The binder, an antibody Fv, covers a surface made mostly of loops on a DUF4326 domain-containing protein from Micromonosporaceae. Several arginines lie on this surface, alongside a group of leucine and aromatic side chains. Every structure and every effect on binding described here is computed rather than measured.

Target sequence: MGAQSRVRVQGDLYHPVVPSGAVYVGRQGFGLRRSPWANPFSLRSHDRAEALRLYRQWLVGQPALVERARQELAGKQLACWCHVEDACHADVLAEIIG

Starting design: VH: EVQLVQSGAEVKKPGASVKVSCKASGYTFIFSLMHWVRQAPGQGLEWIGGIDPSTGRAFYRRKFQGRVTMTADTSTSTVYMELSSLRSEDTAVYYCARLILEEFLLDYWGQGTLVTVSS VL: DVQVTQSPSSLSASVGDRVTITCRSSESLLADDGINYLSWYLHKPGKAPQLLIYEASSRASGVPDRFSGSGSGTDFTLTISSLQPEDFATYYCQQYNVYRFTFGQGTKVEIK

Structure prediction before any mutation:
């Protein structure tokens, strides 16, 4: 219990659909409010591996935010725009709260 | 080493169609969206729409709905934009640009394709 | 749609000059997360547009320190602290806070 899975946001860019039972964990987008757990580290400033390493450090440095994630996200799929085969901050989030 | 290489310039008559290609390299093609932006002479940049290569799903600015079709060929890592019922105001340089979904930023752009629509 | 308007439309400057370009948005670009979703691009004829600034003030990788962005809400500024020969170009702001991305009309920076 506590294992999380990731799902891609559906629909199109203008009319996104978060799958039923999933929680959006990405940045503010069209019709989607930025999640408290969104990755603040841009791929314009970092390669993907470094951005995810920084995300991990940033997240674990905020125990209250992690505890809130455990309460609000437990047992739910984590939705973001990343392709499911690409490494994503949602994977790091799932690992930490699991 | 991300590169987006577009097809060459086109000259078209009003009422015709044009199909512009954008070949991507240097990244995993299906992991990013491809957008199209144009610039008419003496005008600014105008967003047209985009396509998700992993699903083939396209989305268009309302102004272009019904006249534009975007497709992706994953075997060649190429996106196409076809604009039909061309008018003189469609004369523009057309750019493809990669969009980072998590950040909604257009980070790499193609070299541009001039489409001229004249009688 | 969100309108973004640049000022000036063009300017003439010499190498070494400080250049300031403004961008005004018809709606606030400051989102609930405290981030301003505004970017700046550099565009030269015959070349691809180049991302300079994102989130109003963050420089993209490889962009020189002489480029800086500032502002919040509806009013934003791109500053070039000491203009170089390669900086003569047209600059665009772009909002990405709401869908239907919109660009400013551009500011052409010309050699005096």
């Amino acid at each position: 219990m506590g294992a999380q899975s990731r799902v891609r946001v559906q629909g199109d860019l203008y009319h996104p659909v978060v799958p039923s039972g999933a929680v959006y964990v990405g940045r503010q987008g069209f019709g989607l409010r930025r999640s408290p757990w969104a990755n603040p580290f841009s791929l314009r400033s970092h390669d993907r591996a470094e951005a995810l390493r920084l995300y991990r450090q940033w997240l674990v440095g905020q125990p209250a935010l992690v505890e809130r994630a455990r309460q609000e996200l437990a047992g739910k799929q984590l939705a973001c725009w990343c392709h499911v085969e690409d490494a994503c901050h949602a994977d790091v989030l799932a690992e930490i709260i699991g | 080493e991300v590169q987006l290489v577009q097809s060459g310039a086109e000259v078209k008559k009003p009422g015709a169609s044009v199909k512009v290609s954008c070949k991507a390299s240097g990244y995993t093609f299906i992991f990013s969206l491809m957008h199209w932006v144009r610039q008419a002479p003496g005008q600014g940049l105008e967003w047209i729409g985009g396509i998700d290569p992993s699903t083939g799903r396209a989305f268009y600015r309302r102004k272009f709905q019904g006249r534009v079709t975007m497709t992706a060929d994953t075997s060649t890592s190429t996106v196409y934009m076809e604009l039909s019922s061309l008018r003189s105001e469609d004369t523009a340089v057309y750019y493809c640009a990669r969009l980072i979904l998590e950040e909604f930023l257009l980070d790499y752009w193609g070299q541009g394709t001039l489409v001229t629509v004249s009688s | 749609d969100v309108q973004v308007t640049q000022s000036p439309s063009s300017l003439s400057a010499s190498v070494g000059d400080r250049v300031t370009i403004t961008c005004r948005s018809s709606e606030s670009l400051l989102a609930d997360d405290g981030i301003n979703y505004l970017s700046w691009y550099l565009h030269k004829p015959g070349k691809a547009p180049q991302l300079l600034i994102y989130e109003a003030s963050s420089r993209a990788s490889g962009v020189p320190d002489r480029f800086s962005g500032s502002g919040s809400g509806t009013d934003f500024t791109l500053t070039i602290s000491s203009l170089q020969p390669e900086d003569f170009a047209t600059y665009y702001c772009q909002q990405y806070n709401v869908y239907r991305f919109t660009f400013g009309q551009g500011t052409k920076v010309e050699i005096k």

Numbering is sequential along each chain and follows no antibody scheme. Binder residues are marked heavy or light, and unmarked residues belong to the target. Each variant is made from, and compared with, the running best, initially the starting design.

## Variant 1: heavy D52W

Heavy D52W, in CDR-H2, is predicted to destabilize the complex and is dropped. The aspartate forms a salt bridge with Arg8 on a target strand, whereas the tryptophan variant cannot be placed reliably. A large neutral ring cannot pair with that charge, which may explain the loss.

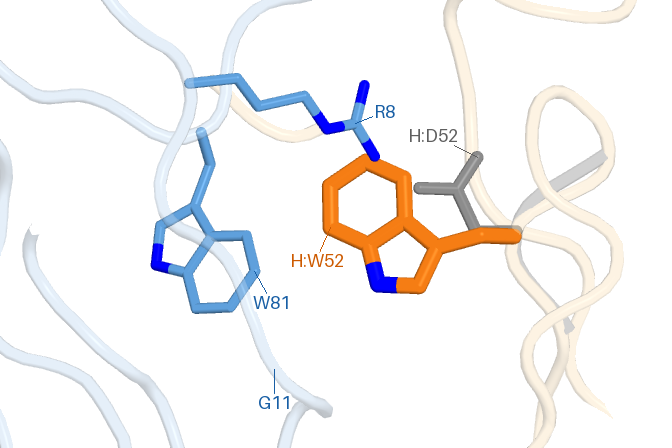
Heavy D52W is overlaid on the earlier pose near target Arg8, Gly11 and Trp81, with the old side chain gray, the new one orange and target residues blue. Throughout, dashed lines are the polar contacts of just the one model drawn; a bond that most other predictions lack is treated as absent in the text.

## Variant 2: heavy R57L and L101D

With heavy R57L in CDR-H2 and heavy L101D in CDR-H3, the modelled interface deteriorates, and neither is kept. Beforehand, heavy Arg57 rests against Gly11 and heavy Leu101 against Trp81; afterwards, the binding geometry is uncertain. A carboxylate beside the tryptophan is plausibly costly, but either mutation could be responsible.

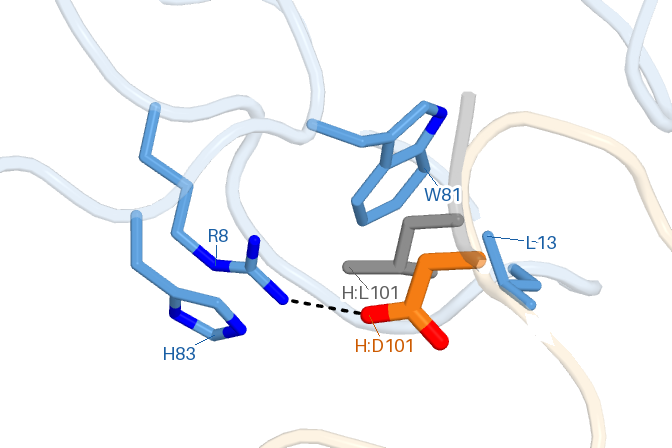
Heavy L101D is shown with target Arg8, Leu13, Trp81 and His83.

## Variant 3: light Y37N

Light Y37N, in CDR-L1, gives a predicted loss, so tyrosine stays. It lies against Gln28 and hydrogen-bonds to Arg34. Asparagine is probably too short to do both, although the variant yields no dependable structure to confirm this.

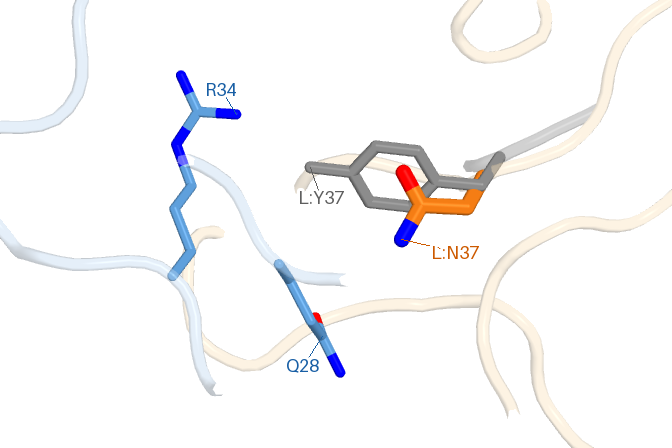
Light Y37N is shown beside target Gln28 and Arg34.

## Variant 4: heavy F31T and light A60Q

Heavy F31T in CDR-H1 and light A60Q in CDR-L2 leave predicted binding about the same and are not carried forward. Heavy Phe31 covers His83, Glu85 and Asp86, of which threonine retains only His83. Light Gln60 hydrogen-bonds to Arg44, which alanine only grazes. Among other shifts, heavy His35 gains a hydrogen bond to Tyr14 and heavy Asp52 loses its salt bridge to Arg8. Gains and losses may cancel.

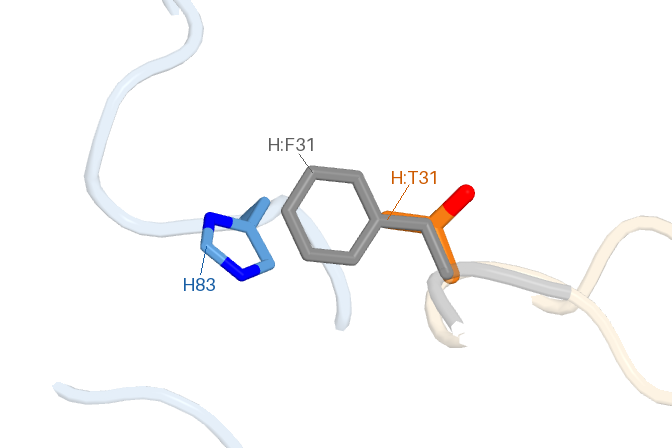
Heavy F31T is shown at target His83, with the old binder overlaid on the new pose.

## Variant 5: light R100P

The modelled interface improves with light R100P, in CDR-L3, and this variant becomes the running best. The arginine only brushes Tyr14, and proline makes no persistent target contact. Elsewhere, light Asp32 and light Asp33 gain backbone hydrogen bonds to Gln28, while packing is lost between heavy Glu103 and Leu43 and between light Tyr37 and Gln28. The benefit appears indirect: proline may stiffen the loop, and removing a positive charge may suit an arginine-rich target.

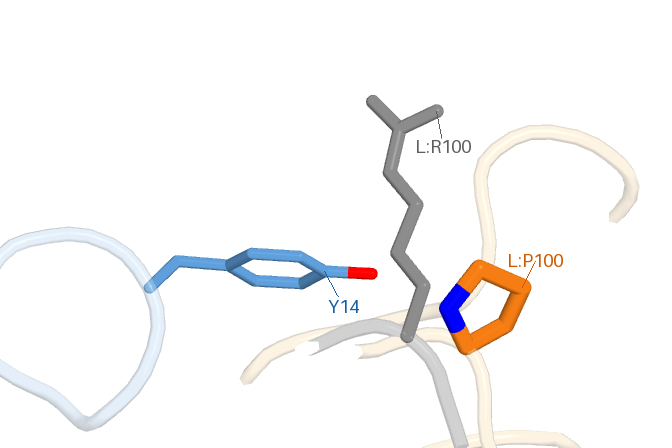
Light R100P is shown near target Tyr14.

## Variant 6: heavy F104N

Heavy F104N, in CDR-H3, brings a large predicted loss and is discarded. The phenylalanine nestles among Leu13, Gln28, Gly29, Phe30 and Trp81. With asparagine no clear binding mode emerges, presumably because a small polar amide cannot fill this largely nonpolar site.

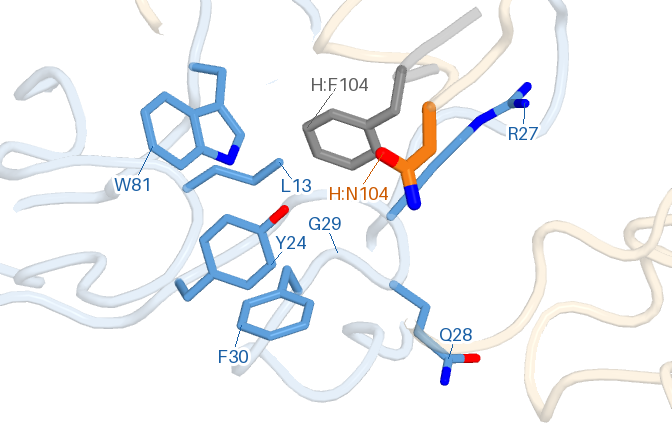
Heavy F104N is shown among target residues including Leu13, Gly29, Phe30 and Trp81.

## Variant 7: light D33E

Light D33E, in CDR-L1, is predicted to be neutral and is not adopted. Both acids lie against Arg34 and form a salt bridge with it. The position's backbone hydrogen bond to Gln28 disappears, while light Tyr37 gains a bond to the Gln28 backbone, apparently an even exchange.

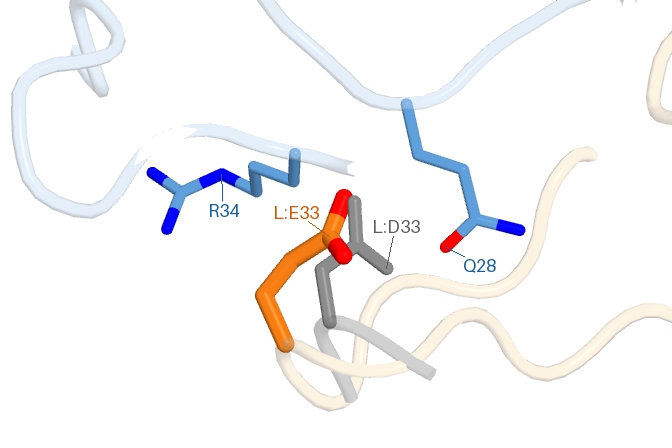
Light D33E is shown with target Gln28 and Arg34.

## Variant 8: heavy F104H and light F101Y

Together, heavy F104H and light F101Y are predicted to destabilize the complex severely, so both phenylalanines stay. Heavy Phe104 occupies the site around Leu13 and Trp81, and light Phe101, in CDR-L3, contacts Phe30. The variant's own contacts cannot be assigned. Both mutations add polarity against nonpolar residues, a likely cost, but their effects are not separable.

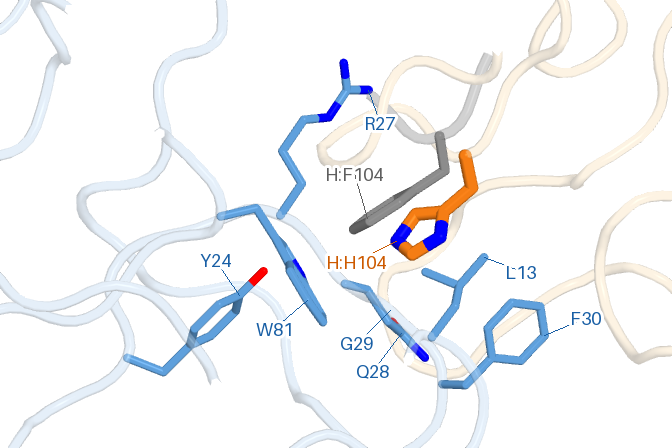
Heavy F104H is shown with target residues including Leu13, Phe30 and Trp81.

## Variant 9: heavy E103G

The modelled interface deteriorates sharply with heavy E103G, in CDR-H3, which is rejected. The glutamate lies against Arg27 and Ser42 and hydrogen-bonds to Ser42 and the Leu43 backbone. Glycine removes that side chain and may loosen the loop, consistent with the variant's poorly defined placement.

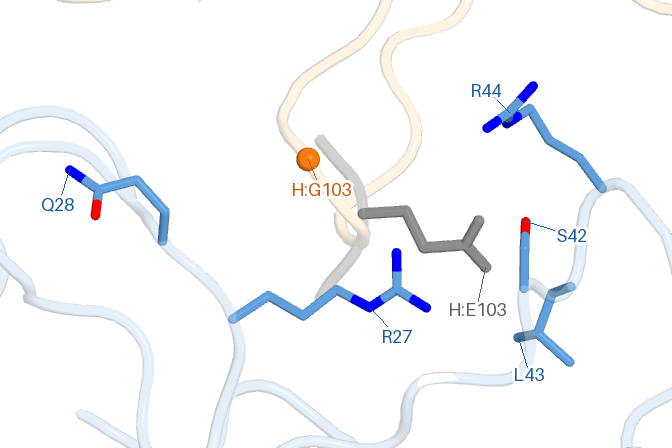
Heavy E103G is shown near target residues including Arg27, Ser42 and Leu43.

## Variant 10: heavy E102F

Heavy E102F, also in CDR-H3, produces a large predicted loss and is set aside. The glutamate touches Cys82 in the running best, and in the starting design it also pairs with Arg48 on a target helix. The variant has no trustworthy pose. Lost charge, added bulk or both may be responsible.

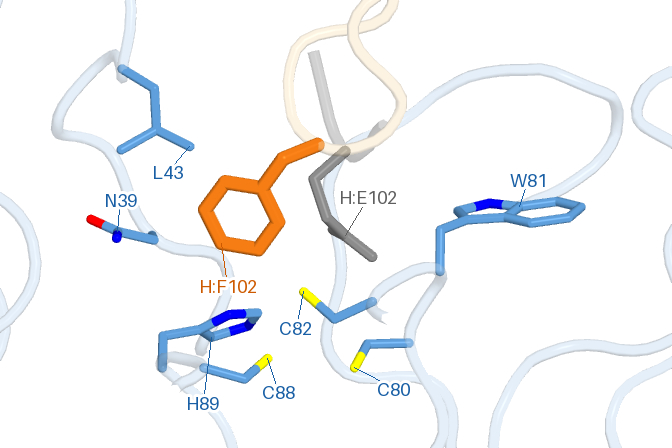
Heavy E102F is shown with target residues including Leu43, Trp81 and Cys82.

## Variant 11: light S61L

Predicted binding is essentially unchanged by light S61L, in CDR-L2, and serine is retained. Its backbone hydrogen-bonds to the backbone of Arg44, whereas leucine makes only glancing contact there. That bond therefore seems dispensable.

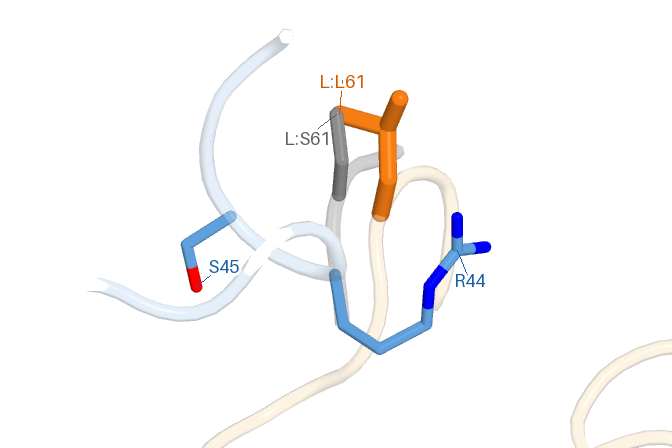
Light S61L is shown beside target Arg44 and Ser45.

## Variant 12: heavy S32Y and light A60V

Heavy S32Y in CDR-H1 and light A60V in CDR-L2 give a predicted gain, and both enter the running best. Heavy Ser32 has no lasting target contact, while the tyrosine just reaches Leu43 and Arg48. Light Val60, like alanine, skims Arg44, and heavy Tyr108 now packs against that arginine. The larger side chains may fill out this part of the interface, but neither can be credited alone.

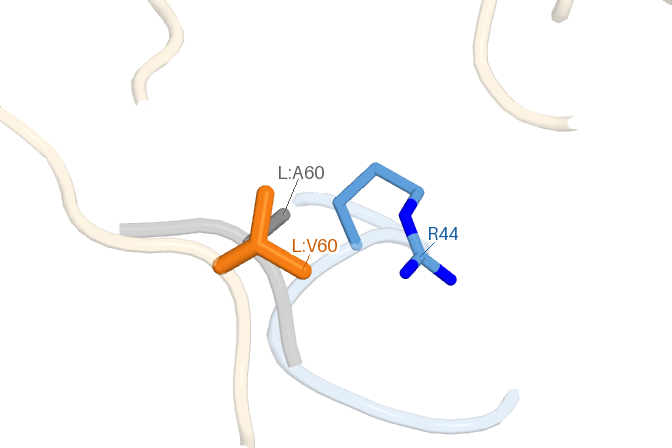
Light A60V is shown next to target Arg44.

## Variant 13: heavy E102Y

Heavy E102Y is predicted to destabilize the complex greatly and is not kept. Here the glutamate both forms a salt bridge with Arg48 and contacts Cys82, while the tyrosine variant has no well-defined arrangement. As with phenylalanine, a bulky neutral ring seems a poor substitute for the acid, even with a hydroxyl added.

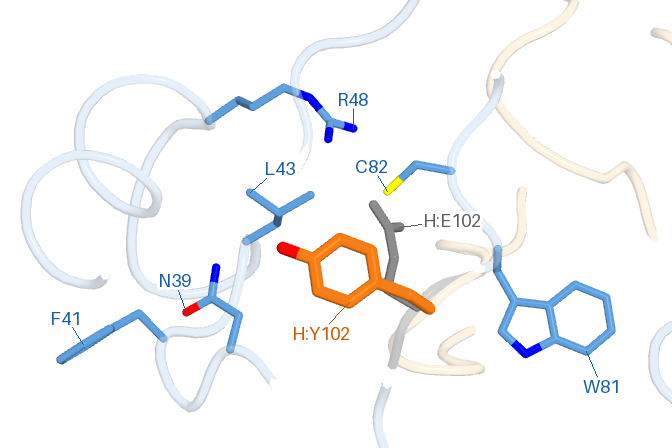
Heavy E102Y is shown with target residues including Arg48, Trp81 and Cys82.

## Variant 14: heavy F59W

The modelled interface holds level with heavy F59W, in CDR-H2, so the running best stands. Tryptophan keeps the Tyr14 contact and trades Leu13 for Asp12, while heavy Trp47 gains contact with Tyr14. Either aromatic ring appears adequate.

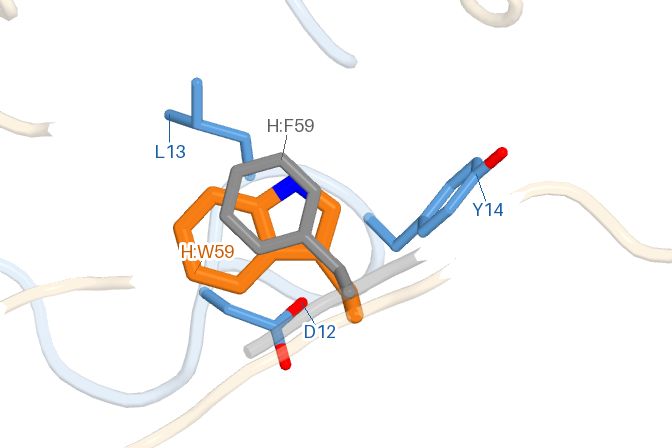
Heavy F59W is shown against target Asp12, Leu13 and Tyr14.

## Variant 15: light Y99V

Light Y99V, in CDR-L3, is predicted to stabilize the complex and is carried forward. Tyrosine contacts Tyr14 and Phe30 and hydrogen-bonds to Tyr14. Valine gives up the bond but keeps both packing contacts and adds Leu13, and heavy Trp47 in the framework comes against Tyr14. A compact nonpolar side chain may fit this hydrophobic patch well enough to outweigh the lost bond.

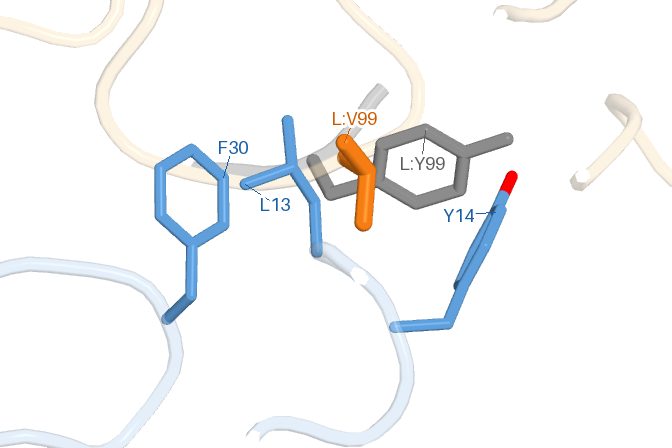
Light Y99V is shown with target Leu13, Tyr14 and Phe30.

## Variant 16: light D33A

Light D33A yields a predicted gain and joins the running best. By this stage the aspartate has a backbone hydrogen bond to Gln28 and lies against Arg34, without its earlier salt bridge. Alanine keeps only the Arg34 packing, so the contacts do not explain the gain. One possibility is that an acid here, whether aspartate or glutamate, costs more to desolvate than it returns.

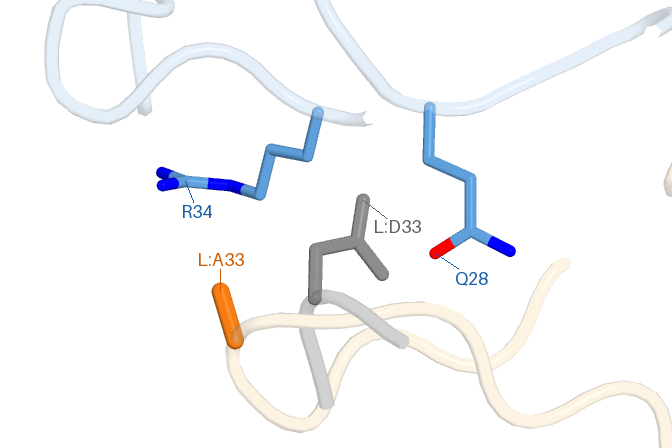
Light D33A is shown near target Gln28 and Arg34.

## Variant 17: light Y54F

The framework mutation light Y54F makes no appreciable difference to predicted binding and is left out. Phenylalanine preserves the packing against Ser42 and Arg44 but loses the hydrogen bond to Ser45, suggesting that the hydroxyl adds little.

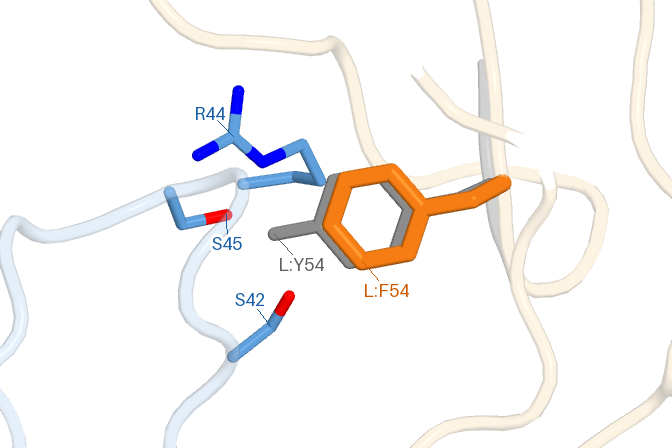
Light Y54F is shown with target Ser42, Arg44 and Ser45.

## Final design and target preferences

The best design overall carries heavy S32Y and light D33A, A60V, Y99V and R100P. It shows a large predicted gain over the start, and its interface is modelled with confidence.

Final sequence: VH: EVQLVQSGAEVKKPGASVKVSCKASGYTFIFYLMHWVRQAPGQGLEWIGGIDPSTGRAFYRRKFQGRVTMTADTSTSTVYMELSSLRSEDTAVYYCARLILEEFLLDYWGQGTLVTVSS VL: DVQVTQSPSSLSASVGDRVTITCRSSESLLADAGINYLSWYLHKPGKAPQLLIYEASSRVSGVPDRFSGSGSGTDFTLTISSLQPEDFATYYCQQYNVVPFTFGQGTKVEIK

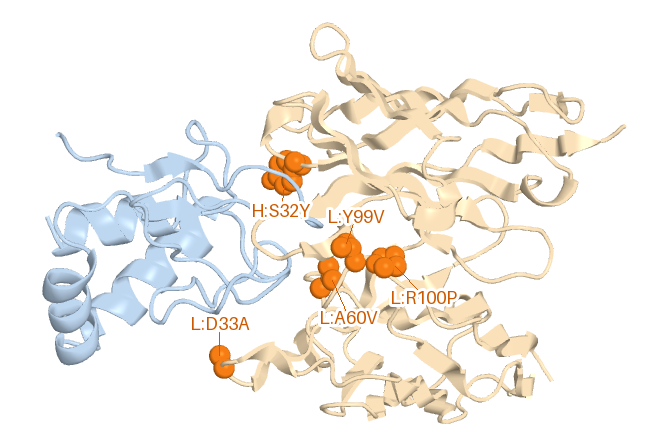
The whole final complex is shown with the target pale blue, the binder pale orange and side chains that differ from the start as orange spheres.

The predictions favor a CDR-H3 that combines two acids with a nonpolar ring: heavy Glu102 facing Arg48, heavy Glu103 bonding to Ser42 and the Leu43 backbone, and heavy Phe104 seated among Leu13, Phe30 and Trp81. Every variant altering one of these suffers a large predicted loss. The models also support keeping heavy Asp52 opposite Arg8 and light Tyr37 beside Gln28, as well as heavy Arg57 and heavy Leu101, which are tested only together.

Around this core, the predictions favor compact, uncharged side chains: light Val99 on the patch of Leu13, Tyr14 and Phe30, light Pro100 next to it, and light Ala33 against Arg34. Heavy Tyr32 and light Val60 are favored as a pair. Heavy position 59 accepts either ring tried, and the hydrogen bonds at light positions 54 and 61 appear optional. The changes to avoid, by these predictions, are putting bulky aromatics in place of the heavy-chain acids that face Arg8 and Arg48, shortening heavy Glu103 or light Tyr37, and introducing polarity at heavy position 104.